The binder covers a patch where several helices meet the N-terminal loop of its target, an amidohydrolase-related domain-containing protein from Actinomycetes. The surface mixes exposed hydrophobic side chains with many arginines and a few acidic residues. Every structure and outcome here is computed, and none comes from a binding experiment.

Target sequence: MSAQTPAWPSPGSPALDVLDRRTPPPEFVDAHAHLGPYSLFFIPDHGAADLVRVMDRCGVARTLLSSHLAIQCDAAAGNDATAAAVAAFPDRLAGYLVVNPWQDPVAELSRWAGDPRFAGIKLHPSLHEYRLTGPRYRPVWEYAAERRCPVLTHTTSGLPYDDPAMVGEVAGRYPEVTILAGHSGLFRAGFDDAIEVARRHPNVVLELCGSFMHGDEISRMVGEVGSGQVVFGSDVPFIDLRMSLGRVIFARLSEADRRAVLGGTMRRVLATAPRAA

Starting binder sequence: SRSERIAESLFARLRSADASNKAALTRLADESIEILSVILFSEDEEEARDGAGYIREAMRIIRERMSQ

The binder is a 68-residue miniprotein that meets the target with its second and third helices. Helix 2 runs from target D216 past R247 to R242 and C58, while helix 3 lies over target L19 and W8. Both touch target F250. Each variant is made from, and compared with, the best sequence so far, called the working design. All substitutions are in the binder.

## Variant 1: V38E, S42D and R63W

With V38E, S42D and R63W together, predicted affinity is lower. In helix 2, V38 rests against target R242 and M243. Glutamate makes a salt bridge with R242, but it gives up M243 and sits near the like charge of target D240. In the binder's loop, D42 forms a backbone hydrogen bond to target R57, and in helix 3, W63 lies against target M1 and P6 instead of W8. Any of the three could be responsible, and none is kept.

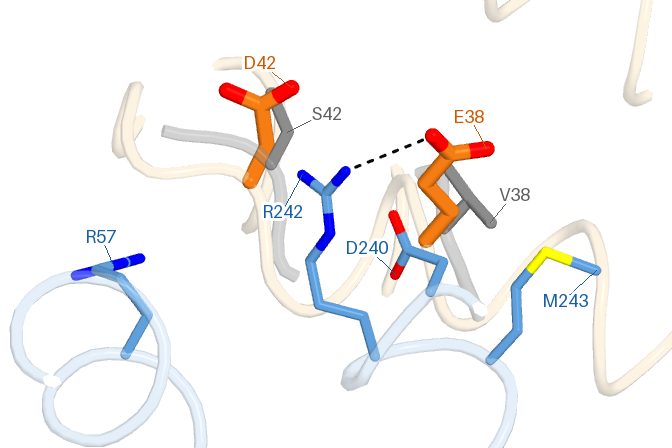
V38E and S42D near target R57, D240, R242 and M243, with old side chains in gray, new ones in orange and target residues in blue. Throughout, dashed lines are the polar contacts of just the one model drawn; a bond that most other predictions lack is treated as absent in the text.

## Variant 2: V38I

V38I leaves predicted affinity about the same. Isoleucine is branched and nonpolar like valine, and it meets the same target residues, R242 and M243. Elsewhere, binder D30 gains contact with target H214 but loses its salt bridge to R252, and binder E34 reaches target M243. The extra carbon brings no net benefit, so the working design is unchanged.

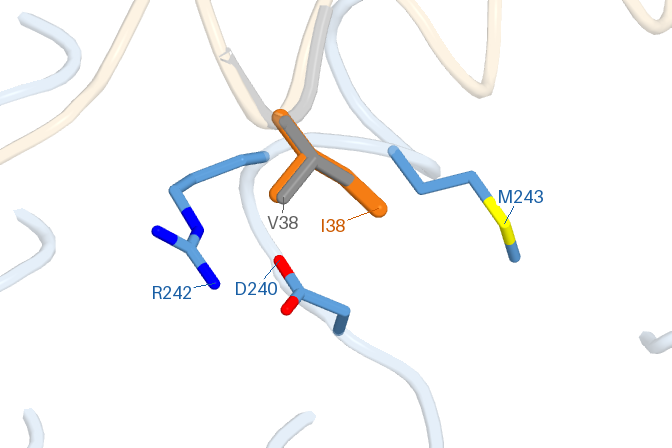
V38I beside target D240, R242 and M243.

## Variant 3: R63E

The predicted effect of R63E is neutral. The arginine, near the end of helix 3, leans on target W8, whereas glutamate finds no lasting partner. Since even a charge reversal is tolerated, that contact probably contributes little in this setting. The substitution is not carried forward.

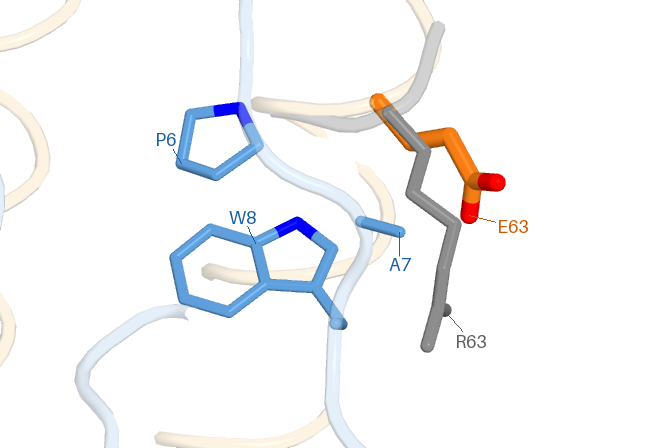
R63E with target P6, A7 and W8.

## Variant 4: T26R

T26R makes no appreciable difference to predicted affinity. Early in helix 2, the threonine touches target D216. Arginine keeps that contact and extends to target R252, which brings two positive charges together. Added packing and repulsion may roughly cancel, and T26 stays.

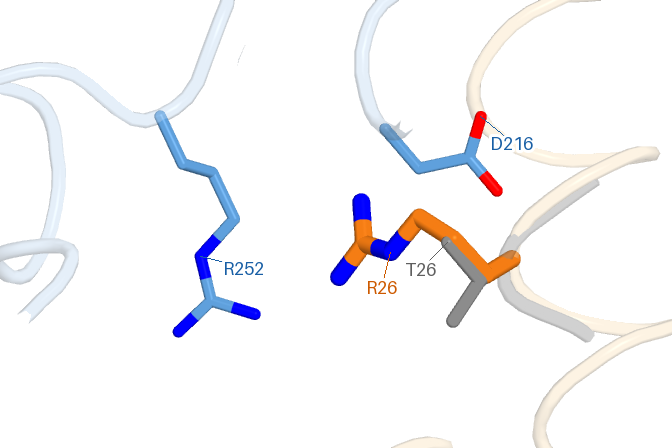
T26R alongside target D216 and R252.

## Variant 5: E34H, R49K and I55T

Combining E34H, R49K and I55T has a negative predicted effect. In the middle of helix 2, E34 hydrogen-bonds to target H214 and forms a salt bridge with R247. Histidine touches both but makes neither bond. In helix 3, K49 only grazes target R21, a like charge that the arginine sat close to, and T55 puts a smaller, more polar side chain against target L19 and F250. Lost polar bonds and poorer hydrophobic cover are both plausible causes, which this variant cannot separate. All three are dropped.

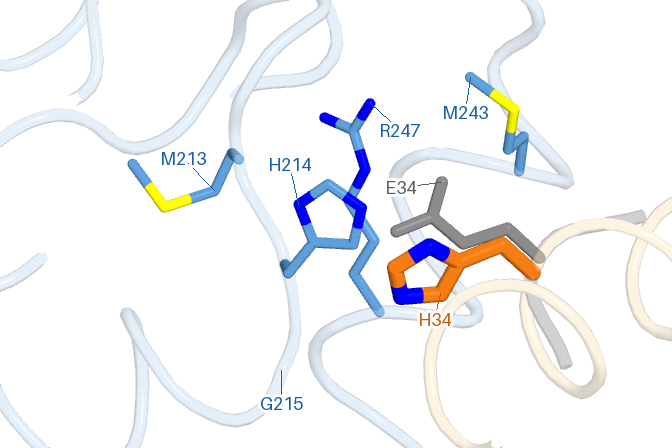
E34H among target H214, G215, M243 and R247.

## Variant 6: F41I

Predicted affinity is lower with F41I. At the end of helix 2, the phenylalanine sits among target V18, R57, C58, R242 and L245, where its ring can cover both nonpolar residues and the hydrocarbon stems of the arginines. Isoleucine keeps most of these neighbours but no longer reaches L245. This suggests that the site rewards reach and shape as well as hydrophobicity, and F41 is retained.

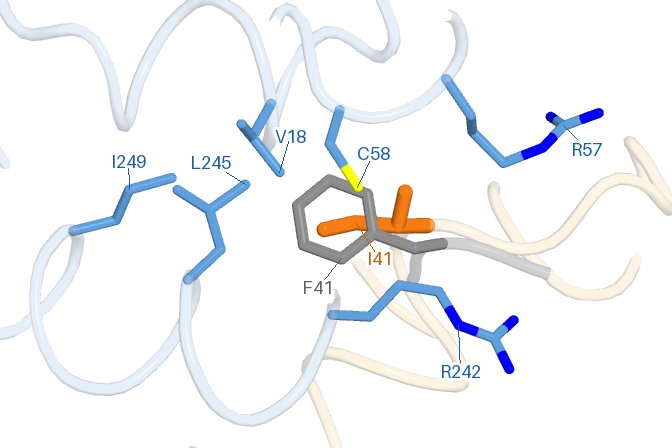
F41I surrounded by target V18, R57, C58, R242, L245 and I249.

## Variant 7: A48H, M59R and R63Q

A48H, M59R and R63Q, all in helix 3, leave predicted affinity essentially unchanged. Where alanine hardly reaches target R21, H48 lies against R21 and R22 and hydrogen-bonds to the backbone of target L19, although binder R56 loses its own bond to that backbone. R59 keeps the methionine's contact with target W8 but not with F250, and Q63 leaves W8 for a glancing contact with target T5. Gains and losses may offset each other, and the set is not adopted.

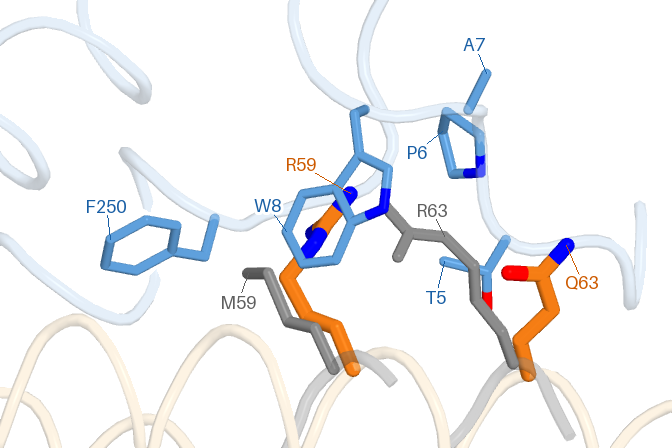
M59R and R63Q with target T5, P6, A7, W8 and F250.

## Variant 8: E34H

On its own, E34H gives lower predicted affinity. Histidine again sits against target H214 and R247 without the hydrogen bond or the salt bridge. A mostly neutral ring is probably a poor replacement for a carboxylate facing arginine. This substitution could therefore account for the loss in variant 5, though that does not show R49K or I55T to be harmless. E34 stays.

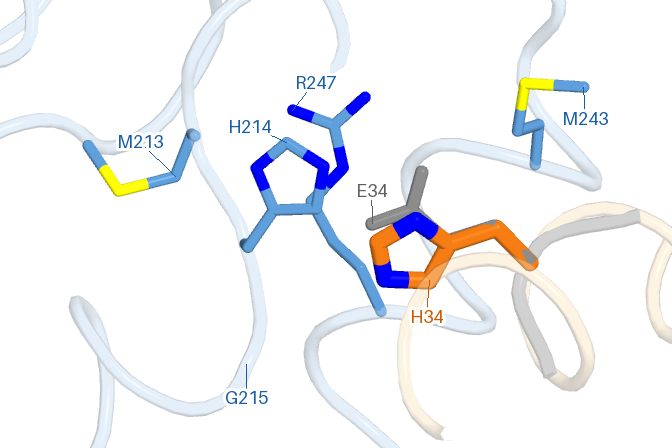
E34H next to target M213, H214, M243 and R247.

## Variant 9: E34R

The predicted effect of E34R is negative. Arginine lies against target M243 and R247, replacing the salt bridge with a like-charge pair and losing the hydrogen bond to target H214. One turn away, binder D30 loses its hydrogen bond to the backbone of target D216 and its salt bridge to R252. Taken with the histidine result, this points to a preference for an acidic hydrogen-bond acceptor, and the working design keeps its glutamate.

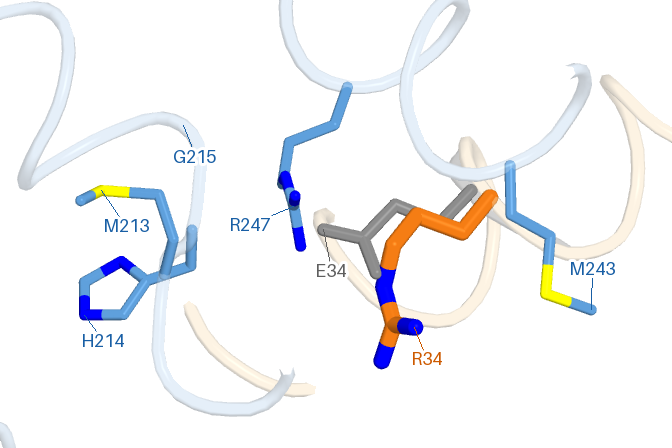
E34R with target H214, G215, M243 and R247.

## Variant 10: L40I, F41Q and R49E

L40I, F41Q and R49E together give far lower predicted affinity. In helix 2, L40 spans target V18, L19 and F250, while isoleucine reaches only V18. Q41 hydrogen-bonds to the backbone of target R242 and rests against that residue, but abandons the rest of the phenylalanine's site. E49 merely brushes target R21, without forming a salt bridge, and binder A52 shifts from target L19 to R21. The likeliest cause is the loss of hydrophobic packing at adjacent positions, although no single substitution is isolated. None is kept.

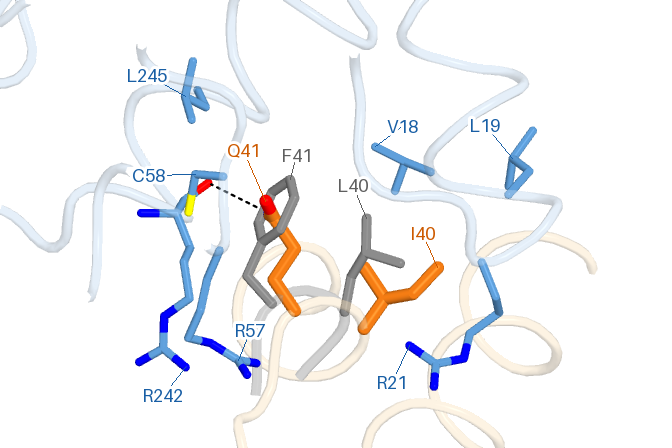
F41Q and L40I near target V18, L19, R57, C58, R242 and L245.

## Variant 11: M66Q

With M66Q, predicted affinity holds steady. The methionine, near the binder's C-terminus, has no persistent target contact in the working design, and glutamine only skims target R252. Neither appears to contribute much here, so M66 remains.

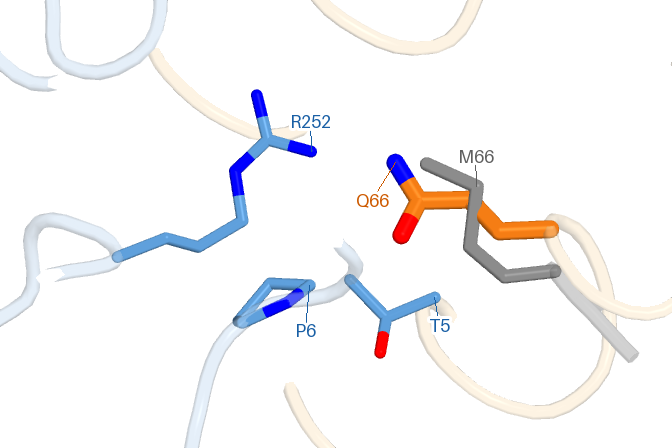
M66Q with target T5, P6 and R252.

## Variant 12: V38T, M59F and R63Q

Predicted affinity is higher with V38T, M59F and R63Q. Threonine, similar in shape to valine, keeps the contacts with target R242 and M243 and adds a backbone hydrogen bond to R242. Where M59 touches target W8 and F250, phenylalanine also takes in P9 and L16, its broad ring linking the target's N-terminal loop with the neighbouring helices. Q63 trades packing against target W8 for a hydrogen bond to its backbone and contact with S10. Each change is chemically reasonable, but the credit belongs to the set, which becomes the working design.

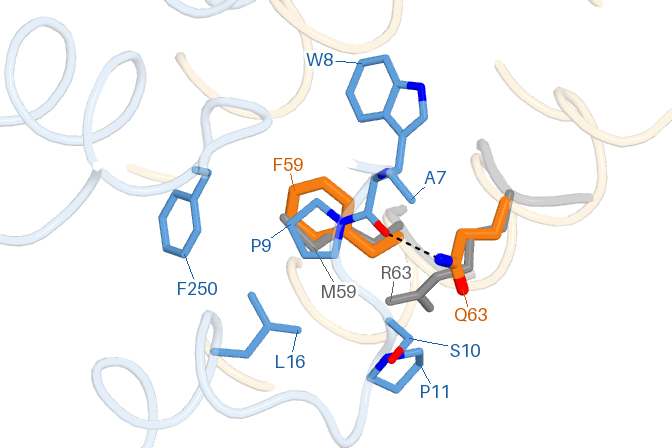
M59F and R63Q beside target W8, P9, S10, L16 and F250.

## Variant 13: Q63R

Q63R, which restores the starting residue, has a positive predicted effect. Arginine stays against target S10 and hydrogen-bonds to the backbone of P9 instead of W8. Its longer side chain may reach a backbone carbonyl with better geometry. Removing arginine makes little difference in variant 3, where it has no such bond, so its value seems to depend on the surroundings, perhaps on binder F59 one turn away. R63 joins T38 and F59 in the working design.

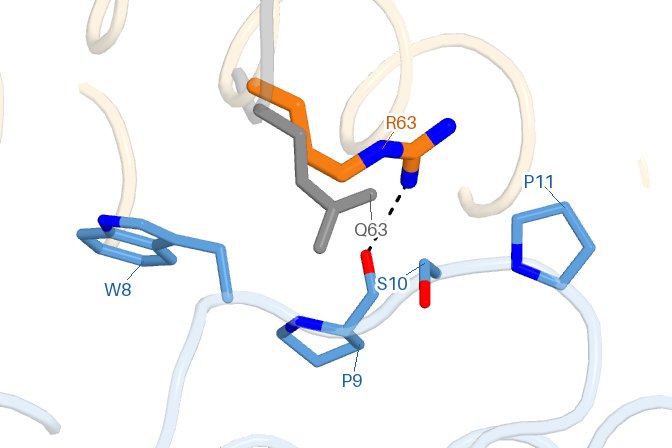
Q63R along target W8, P9, S10 and P11.

## Variant 14: F59Q

For F59Q, predicted affinity is far lower. The ring's packing against target W8, P9, L16 and F250 gives way to faint contacts with W8, L19 and F250. Binder T26 and A29 also lose target W8, and binder L40 shifts from target L19 to V18. A salt bridge gained between binder E45 and target R21 does not make up the difference.

The phenylalanine appears to organise a hydrophobic cluster that holds target W8 against both binder helices. A polar residue is tolerated here in variant 7, but there it comes with other substitutions and replaces methionine, which has fewer contacts to lose. F59 stays.

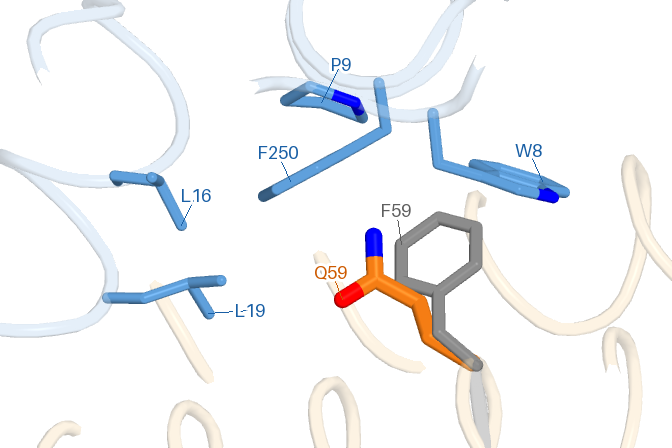
F59Q among target W8, P9, L16, L19 and F250.

## Variant 15: L40F

L40F leaves predicted affinity about where it is. In the working design, leucine touches target L19 and F250. Phenylalanine keeps L19, exchanges F250 for V18 and adds a backbone hydrogen bond to target R57, while binder E43 gains packing against target R53. The larger side chain seems to redistribute contact without improving it, and it is not adopted.

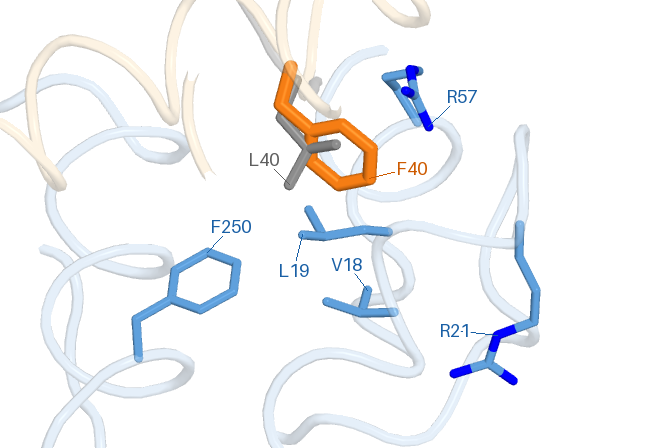
L40F with target V18, L19, R21, R57 and F250.

## The final design and what the target favors

The best design overall is variant 13, with far higher predicted affinity than the start and a confidently modelled interface. Because position 63 returns to arginine, it differs from the start only by V38T and M59F.

Final binder sequence: SRSERIAESLFARLRSADASNKAALTRLADESIEILSTILFSEDEEEARDGAGYIREAFRIIRERMSQ

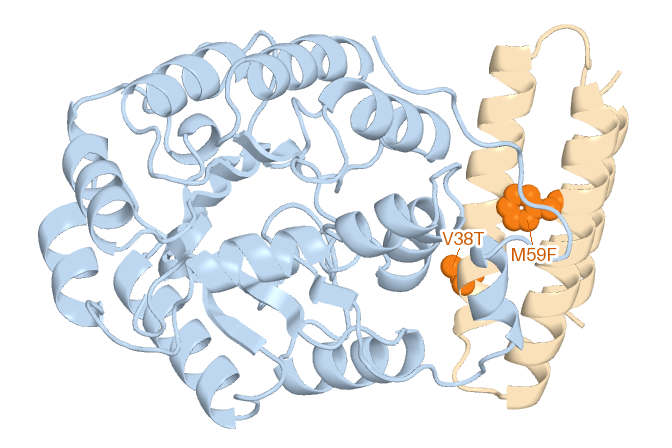
The whole final complex, with the target in pale blue, the binder in pale orange and the side chains that differ from the start as orange spheres.

The predictions favor two aromatic anchors on the binder: F59 against target W8, P9, L16 and F250, and F41 against target C58, R242, L245 and I249. Between them, binder I33, L40, A52 and I55 give nonpolar cover to target L19 and F250, with phenylalanine also tolerated at 40. The favored polar residues are glutamate at 34, paired with target H214 and R247, and, alongside T38 and F59, arginine at 63, bonded to the backbone of the target's N-terminal loop. Binder position 38 accommodates valine, isoleucine or threonine, though any separate benefit of threonine is untested.

The predictions argue against histidine or arginine at binder position 34, a shorter side chain at 41 and glutamine at 59. They also suggest that a new salt bridge or hydrogen bond on this arginine-rich surface is not worth having at the expense of hydrophobic packing.